Editing a nanobody against a polymerase beta nucleotidyltransferase domain

The target is a polymerase beta nucleotidyltransferase domain-containing protein from Candidatus Melainabacteria bacterium GWF2_37_15, possibly just one domain of it: MTAKAEKIAEELRNSLKEREDFEGLYLYGSQAKGTQHEDSDIDIAGVFIQDVSYDREITLKVYDIDLKHDIVIDFQRVTKEQLIQNPVYFNEIKKGKYYGR

The starting binder is a nanobody of 122 residues: QVQLVESGGGLVQAGGSLRLSCAASGRSYRIYAMGWFRQAPGKERDIVAAIFSDEGFTYYADSVKGRFTISRDNAKNTVYLQMNSLKPEDTAVYYCNAAVSDLDSGRKYISWGQGTQVTVSS

A model of the two together, with the target as the first chain:
């Protein structure tokens, strides 16, 4: 897991931590497994109490971080219920590093 | 890689209008977001406006709300910035960017244009 990817995950967590519906996020995928290349995607799952698929504030906060770091985060917005109902998907995300609220 | 070309900058009197264009070109790509940024001498590059693929959601910096309008022609992968009621403090180099996915590799990246100068005289 690269220092750049961890810095980005921390910055995104910090940008979302004041939201009442935000629980935390996972940095997962190739960045978490140590299989990343220089141009590997940064995979992040944000965990929310409710469905926030179209929440514009979250869109803007992710975009701001993308631009600051000249990257594009592959950002997924999930609920805790969705992760429990999809155990295979949840296992892949949970292998990542968690950044709590 | 997607290339972005800005046009439409120039010299204009305060109170005037300009329309900037940013055309994306390349092959096998998808654009998720496009934005306009500006940088005045000695200042940091600041966001002006952005447009996102989800239902055409738009964002404006407070300093330009009500004066500037961002729009997109999806068929041409071109974004426009209509700038009305221009002020001397709008003087800057205006940059376009795009958040892009390469459809062949799946790689995602930010592409930036070279910039176009806007000068607003009093």

The site centers on a target helix bearing R56, T59, L60, Y63 and L67, which the binder covers with CDR2 and nearby residues. CDR3 reaches the target's D39, D70, I71, V72 and D74. Residues are numbered sequentially along each chain, not by an antibody scheme, and all edits are to the binder. Every structure and binding change here is a computational prediction, not an observation.

Trial 1. M34 in CDR1 grazes target Y63, and F57 in CDR2 rests on target R56, T59 and L60. What do M34I and F57Q do together?

Result: The pair is predicted to be highly damaging, and no reliable pose emerges. Replacing an aromatic ring with a polar amide may cost packing, but the two edits cannot be separated.

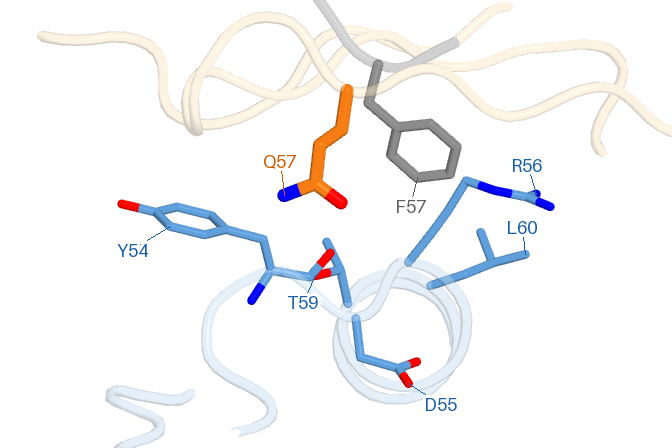
F57Q near target R56, T59 and L60, with the old side chain gray, the new one orange and target residues blue. These views use one predicted model apiece and draw its polar contacts as dashes; a bond that most other predictions lack is treated as absent in the text.

Trial 2. D54 in CDR2 has no consistent contact with the target. What follows from D54L?

Result: It is expected to hurt, and the pose becomes uncertain. The contacts do not explain why, though this loop position may prefer a polar residue.

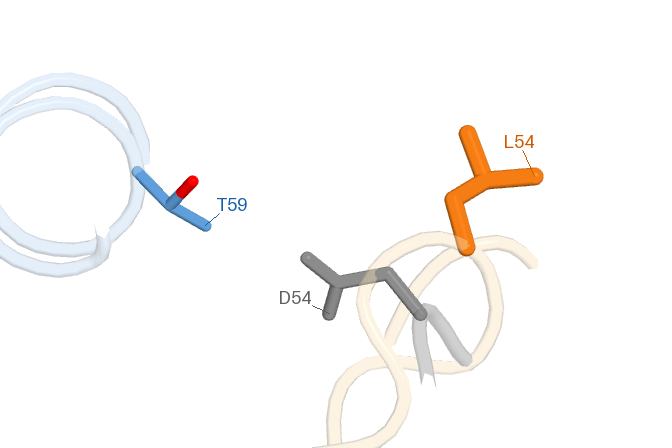
D54L with target T59.

Trial 3. I110 in CDR3 lies against target L67, D70, I71 and V72. How does I110M fare?

Result: The edit is predicted to be beneficial and joins the best design so far. M110 gives up target I71 but adds Y63 and D66, while the backbone of binder K108 gains a hydrogen bond to target D41. A longer, unbranched side chain probably reaches the helix more easily.

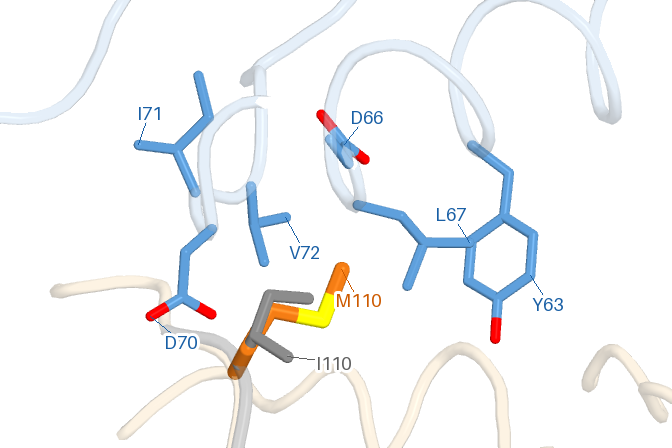
I110M among target Y63, D66, L67, D70, I71 and V72.

Trial 4. Binder F57 covers target R56, T59 and L60. What does adding a hydroxyl with F57Y do?

Result: It is predicted to destabilize the complex. Y57 keeps target R56 and L60 but loses T59, perhaps because the ring shifts to accommodate the hydroxyl.

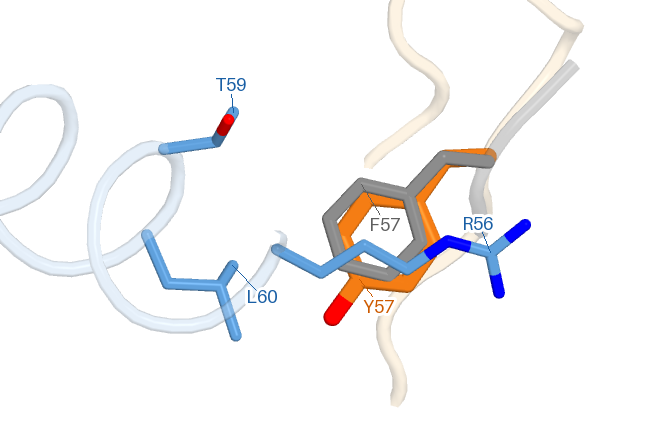
F57Y beside target R56, T59 and L60.

Trial 5. Binder M34 only brushes target Y63. What is the effect of M34R?

Result: The edit is predicted to be neutral and is not kept. R34 is equally peripheral, so its charge apparently finds no partner on the target.

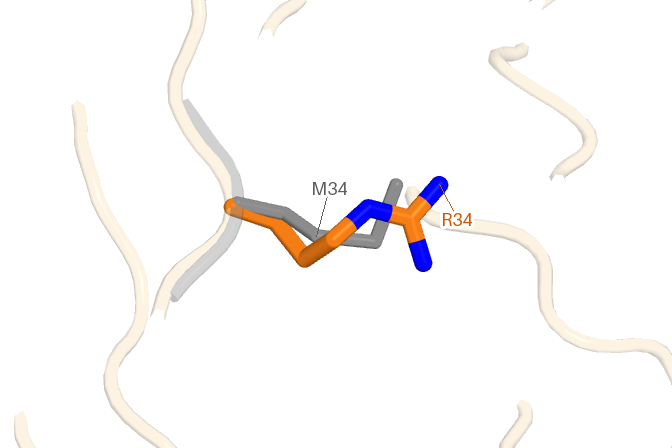
M34R, with no target residue near enough to draw.

Trial 6. G106 in CDR3 makes glancing contact with target D41. What happens with G106W?

Result: It is predicted to be strongly deleterious, leaving no dependable pose. The large, rigid indole may crowd the interface or distort the loop.

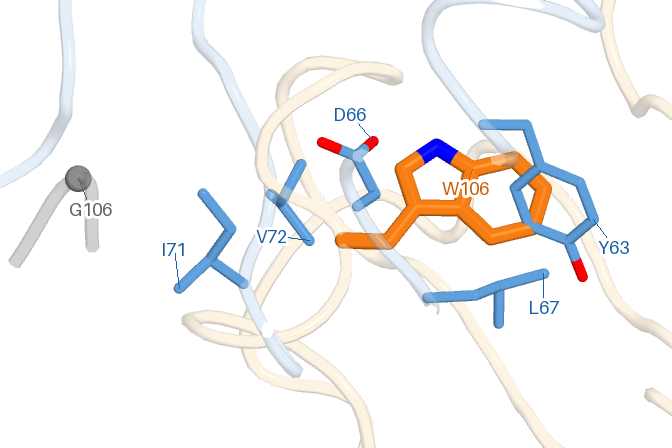
G106W laid onto the earlier design's pose, with target Y63, D66, L67, I71 and V72.

Trial 7. F52 in CDR2 sits against target T59, L60 and Y63. How does F52Y compare?

Result: The edit is expected to hurt badly, and the binder can no longer be placed with confidence. This largely nonpolar patch may offer the hydroxyl neither room nor a partner.

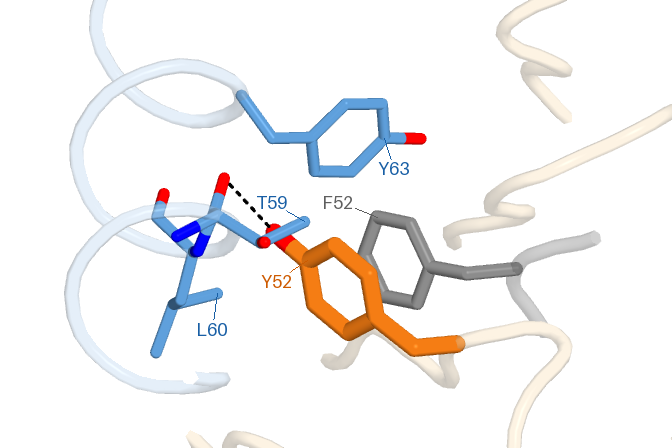
F52Y with target T59, L60 and Y63.

Trial 8. Binder M110 spans target Y63, D66, L67, D70 and V72. What does M110V change?

Result: It is predicted to destabilize the complex severely, with no clear pose. Valine is shorter than both methionine and the original isoleucine, and probably cannot bridge these residues.

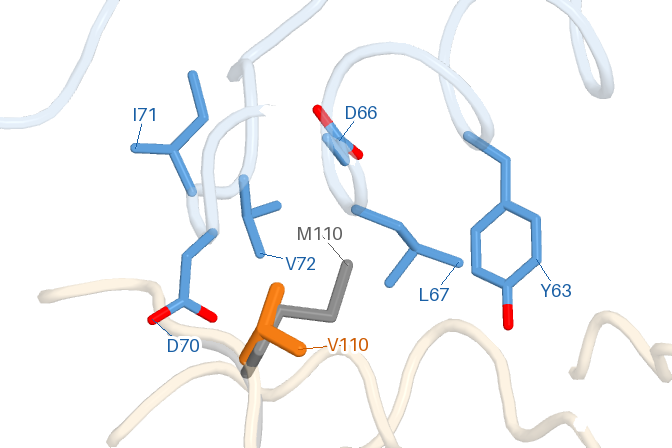
M110V among target Y63, D66, L67, D70, I71 and V72.

Trial 9. G35 in CDR1 lies at the edge of contact with target Y63. What comes of G35R?

Result: The edit is predicted to be very damaging, and no trustworthy pose remains. The absence of a side chain here may be what leaves space for the target's tyrosine.

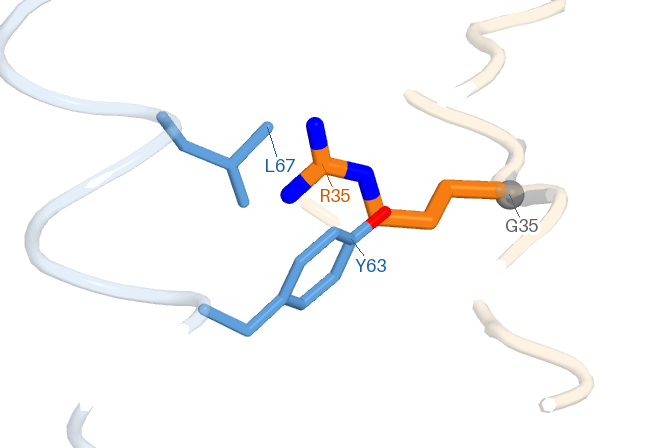
G35R laid onto the earlier design's pose, with target Y63 and L67.

Trial 10. N97 in CDR3 forms a hydrogen bond with target Y63. How does N97F perform?

Result: It is predicted to be highly deleterious, and the pose is unresolved. Phenylalanine cannot make that bond and adds bulk, either of which could be responsible.

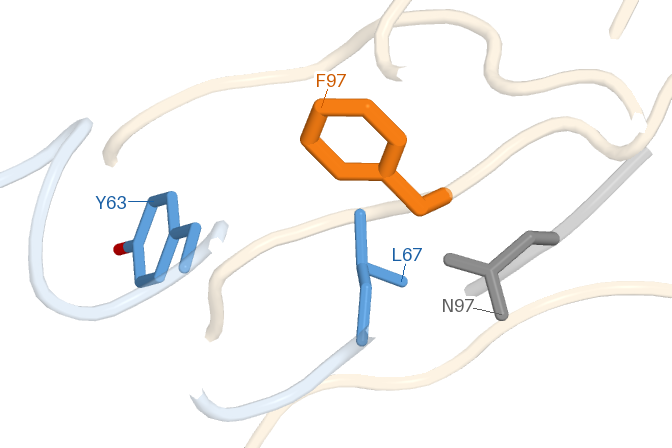
N97F near target Y63 and L67.

Trial 11. A50 in CDR2 touches target Y63. What is the outcome of A50Y?

Result: The change is expected to hurt greatly and yields no reliable pose. Since a methyl group already reaches the target's tyrosine, a whole ring probably collides with it.

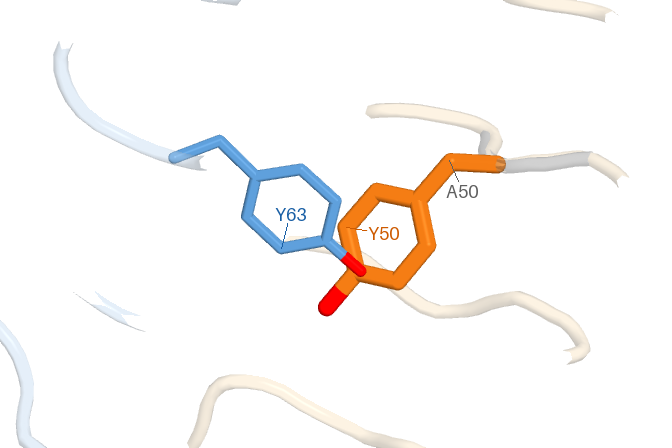
A50Y laid onto the earlier design's pose, with target Y63.

Trial 12. Binder F52 contacts target T59, L60 and Y63. What about the aliphatic replacement F52L?

Result: It is predicted to be severely damaging, with no convincing pose. Taken with F52Y, this suggests that the patch needs both phenylalanine's flat shape and its nonpolar tip.

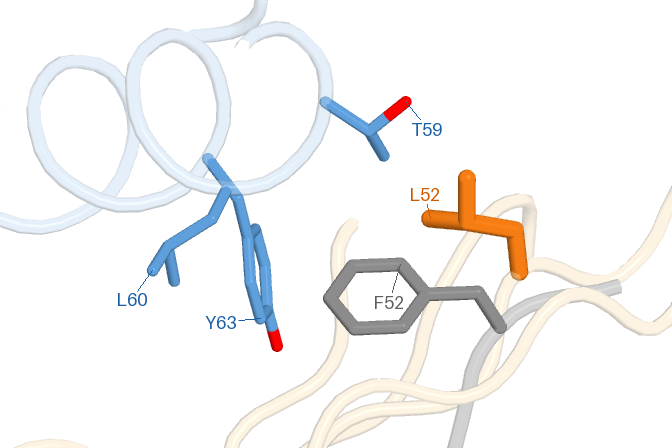
F52L with target T59, L60 and Y63.

Trial 13. Binder G106 skims target D41. What does G106Q do?

Result: The edit is predicted to be tolerated, with no real gain, and is not adopted. Q106 still only skims target D41. Glycine is thus not essential, and tryptophan's problem is more likely its bulk or rigidity.

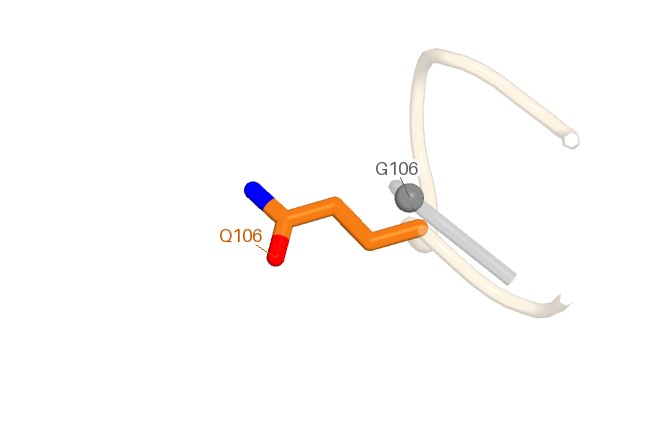
G106Q, with no target residue within drawing range.

Trial 14. Binder G35 has only faint contact with target Y63. How does G35W fare?

Result: It is predicted to destabilize the complex sharply, and no pose is well supported. Arginine and tryptophan differ chemically but are both large, which points to a lack of space.

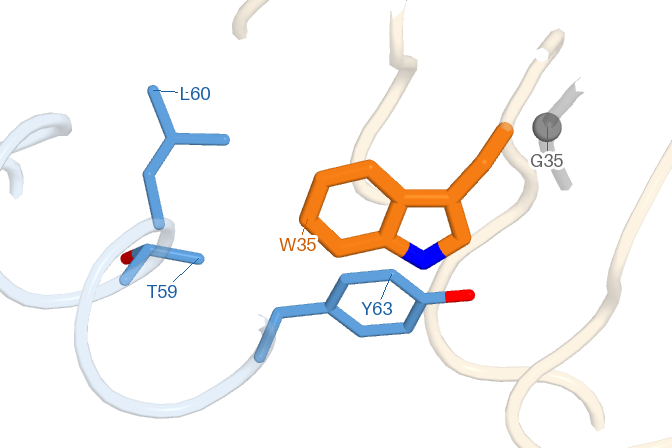
G35W with target T59, L60 and Y63.

Trial 15. Binder F57 lies across target R56, T59 and L60. What follows from F57L?

Result: The edit is predicted to be deleterious. L57 holds target R56 and T59 but loses L60. Like tyrosine, it covers only two of the three, so phenylalanine seems the better fit.

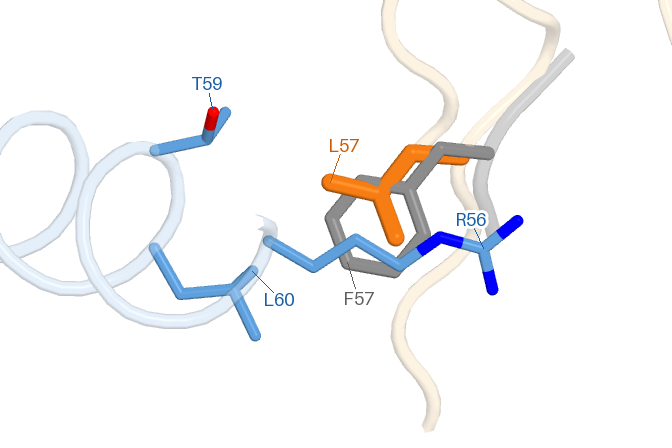
F57L beside target R56, T59 and L60.

Trial 16. Y32 in CDR1 has no lasting target contact, while binder M110 meets target Y63, D66, L67, D70 and V72. What do Y32N and M110V do together?

Result: The pair is expected to hurt heavily and gives no dependable pose. M110V does the same alone, so Y32N evidently fails to rescue it, and its own effect remains unknown.

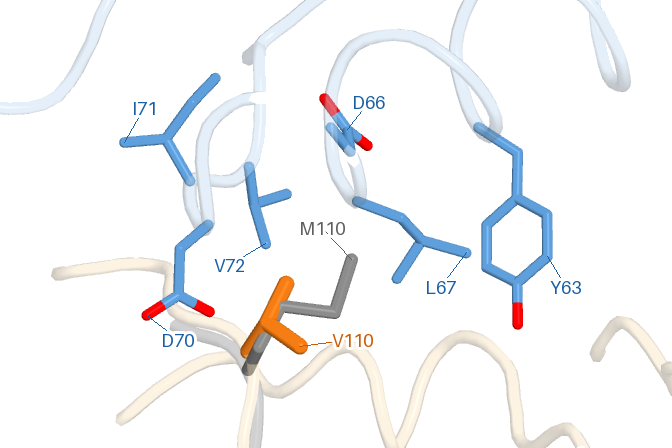
M110V with target Y63, D66, L67, D70, I71 and V72.

Trial 17. Neither I31 in CDR1 nor S53 in CDR2 has a regular contact with the target. What happens with I31T and S53I?

Result: The pair is predicted to be strongly advantageous, and both edits enter the best design so far. Neither new residue makes steady target contact. Instead, binder E55 now packs against and hydrogen-bonds to target T59 and forms a salt bridge with target R77, while binder M110 loses target D70. The edits may reposition CDR2, but neither can be credited alone.

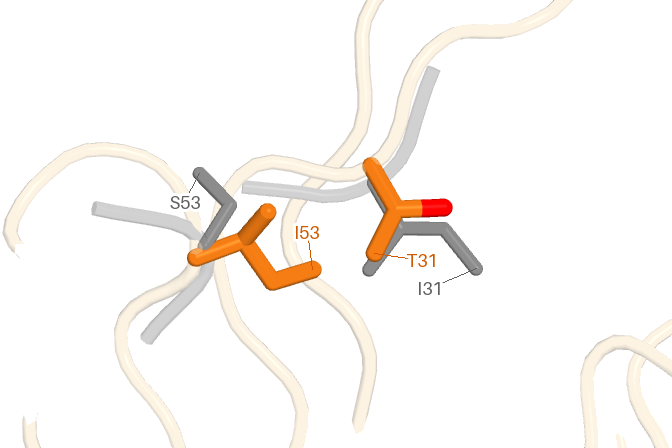
I31T and S53I, with no target residue close enough to show.

Trial 18. Binder D54 now lightly touches target Y54. What is the effect of D54Q?

Result: It is predicted to be neutral and is not retained. Q54 keeps the same marginal contact, so the charge seems dispensable. This fits a preference for polar residues, although leucine was tried in an earlier design.

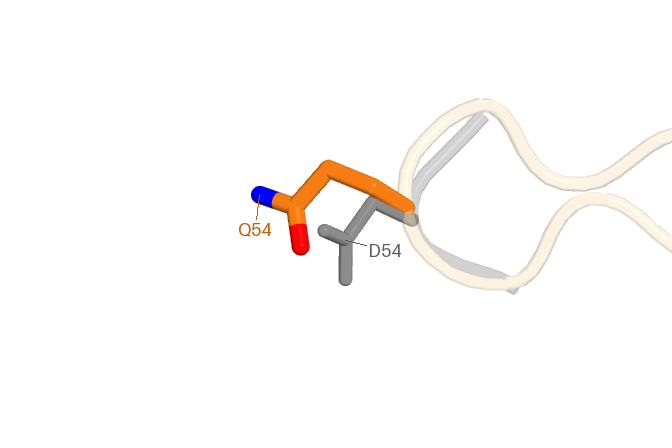
D54Q, with no target residue near enough to appear.

Trial 19. A99 in CDR3 just reaches target V72. How does A99I compare?

Result: The edit is predicted to stabilize the complex and is kept. I99 packs against target Y63 and V72, while binder M110 loses its contact with Y63. The larger hydrophobic side chain probably fills space that alanine leaves empty.

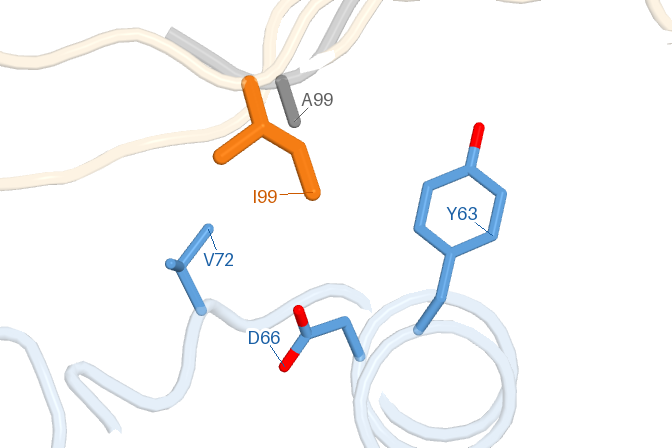
A99I with target Y63, D66 and V72.

The best design overall carries I31T, S53I, A99I and I110M. It has a confidently modelled interface and is predicted to be a large improvement on the start: QVQLVESGGGLVQAGGSLRLSCAASGRSYRTYAMGWFRQAPGKERDIVAAIFIDEGFTYYADSVKGRFTISRDNAKNTVYLQMNSLKPEDTAVYYCNAIVSDLDSGRKYMSWGQGTQVTVSS

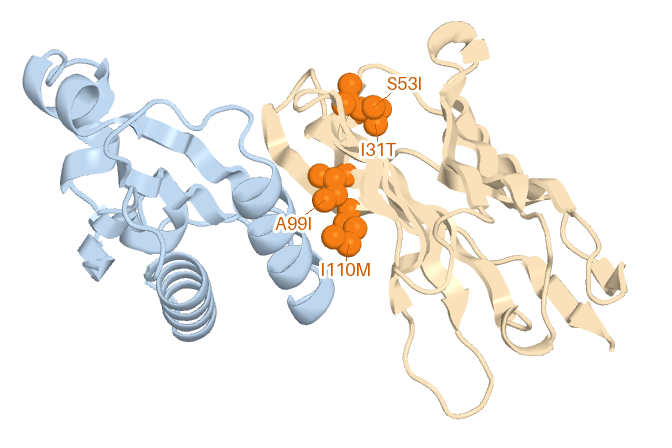
The whole final complex, with the target pale blue, the binder pale orange and side chains that differ from the start as orange spheres.

For this target, the predictions favor closely fitted hydrophobic cover of the helix. Phenylalanine is preferred at binder positions 52 and 57, which together cover target R56, T59, L60 and Y63. Isoleucine at 99 suits target Y63 and V72, and methionine's reach at 110 suits target D66, L67 and V72. Binder F37, I47, Y59 and W112 add packing but are untested.

Around this core, the modelled interface pairs binder E55 with target T59 and R77, and binder K108 with target D74 and, through its backbone, D41. The favored design has T31 and I53 together, apparently acting indirectly.

The predictions favor keeping binder G35 and A50 small and retaining N97, although its hydrogen bond is not among the final contacts. They argue against tyrosine or leucine at 52 and 57, valine at 110, tryptophan at 106 and leucine at 54. Light contact does not always mean spare room: binder position 99 is predicted to benefit from a larger side chain, whereas position 35 accepts neither of those tried.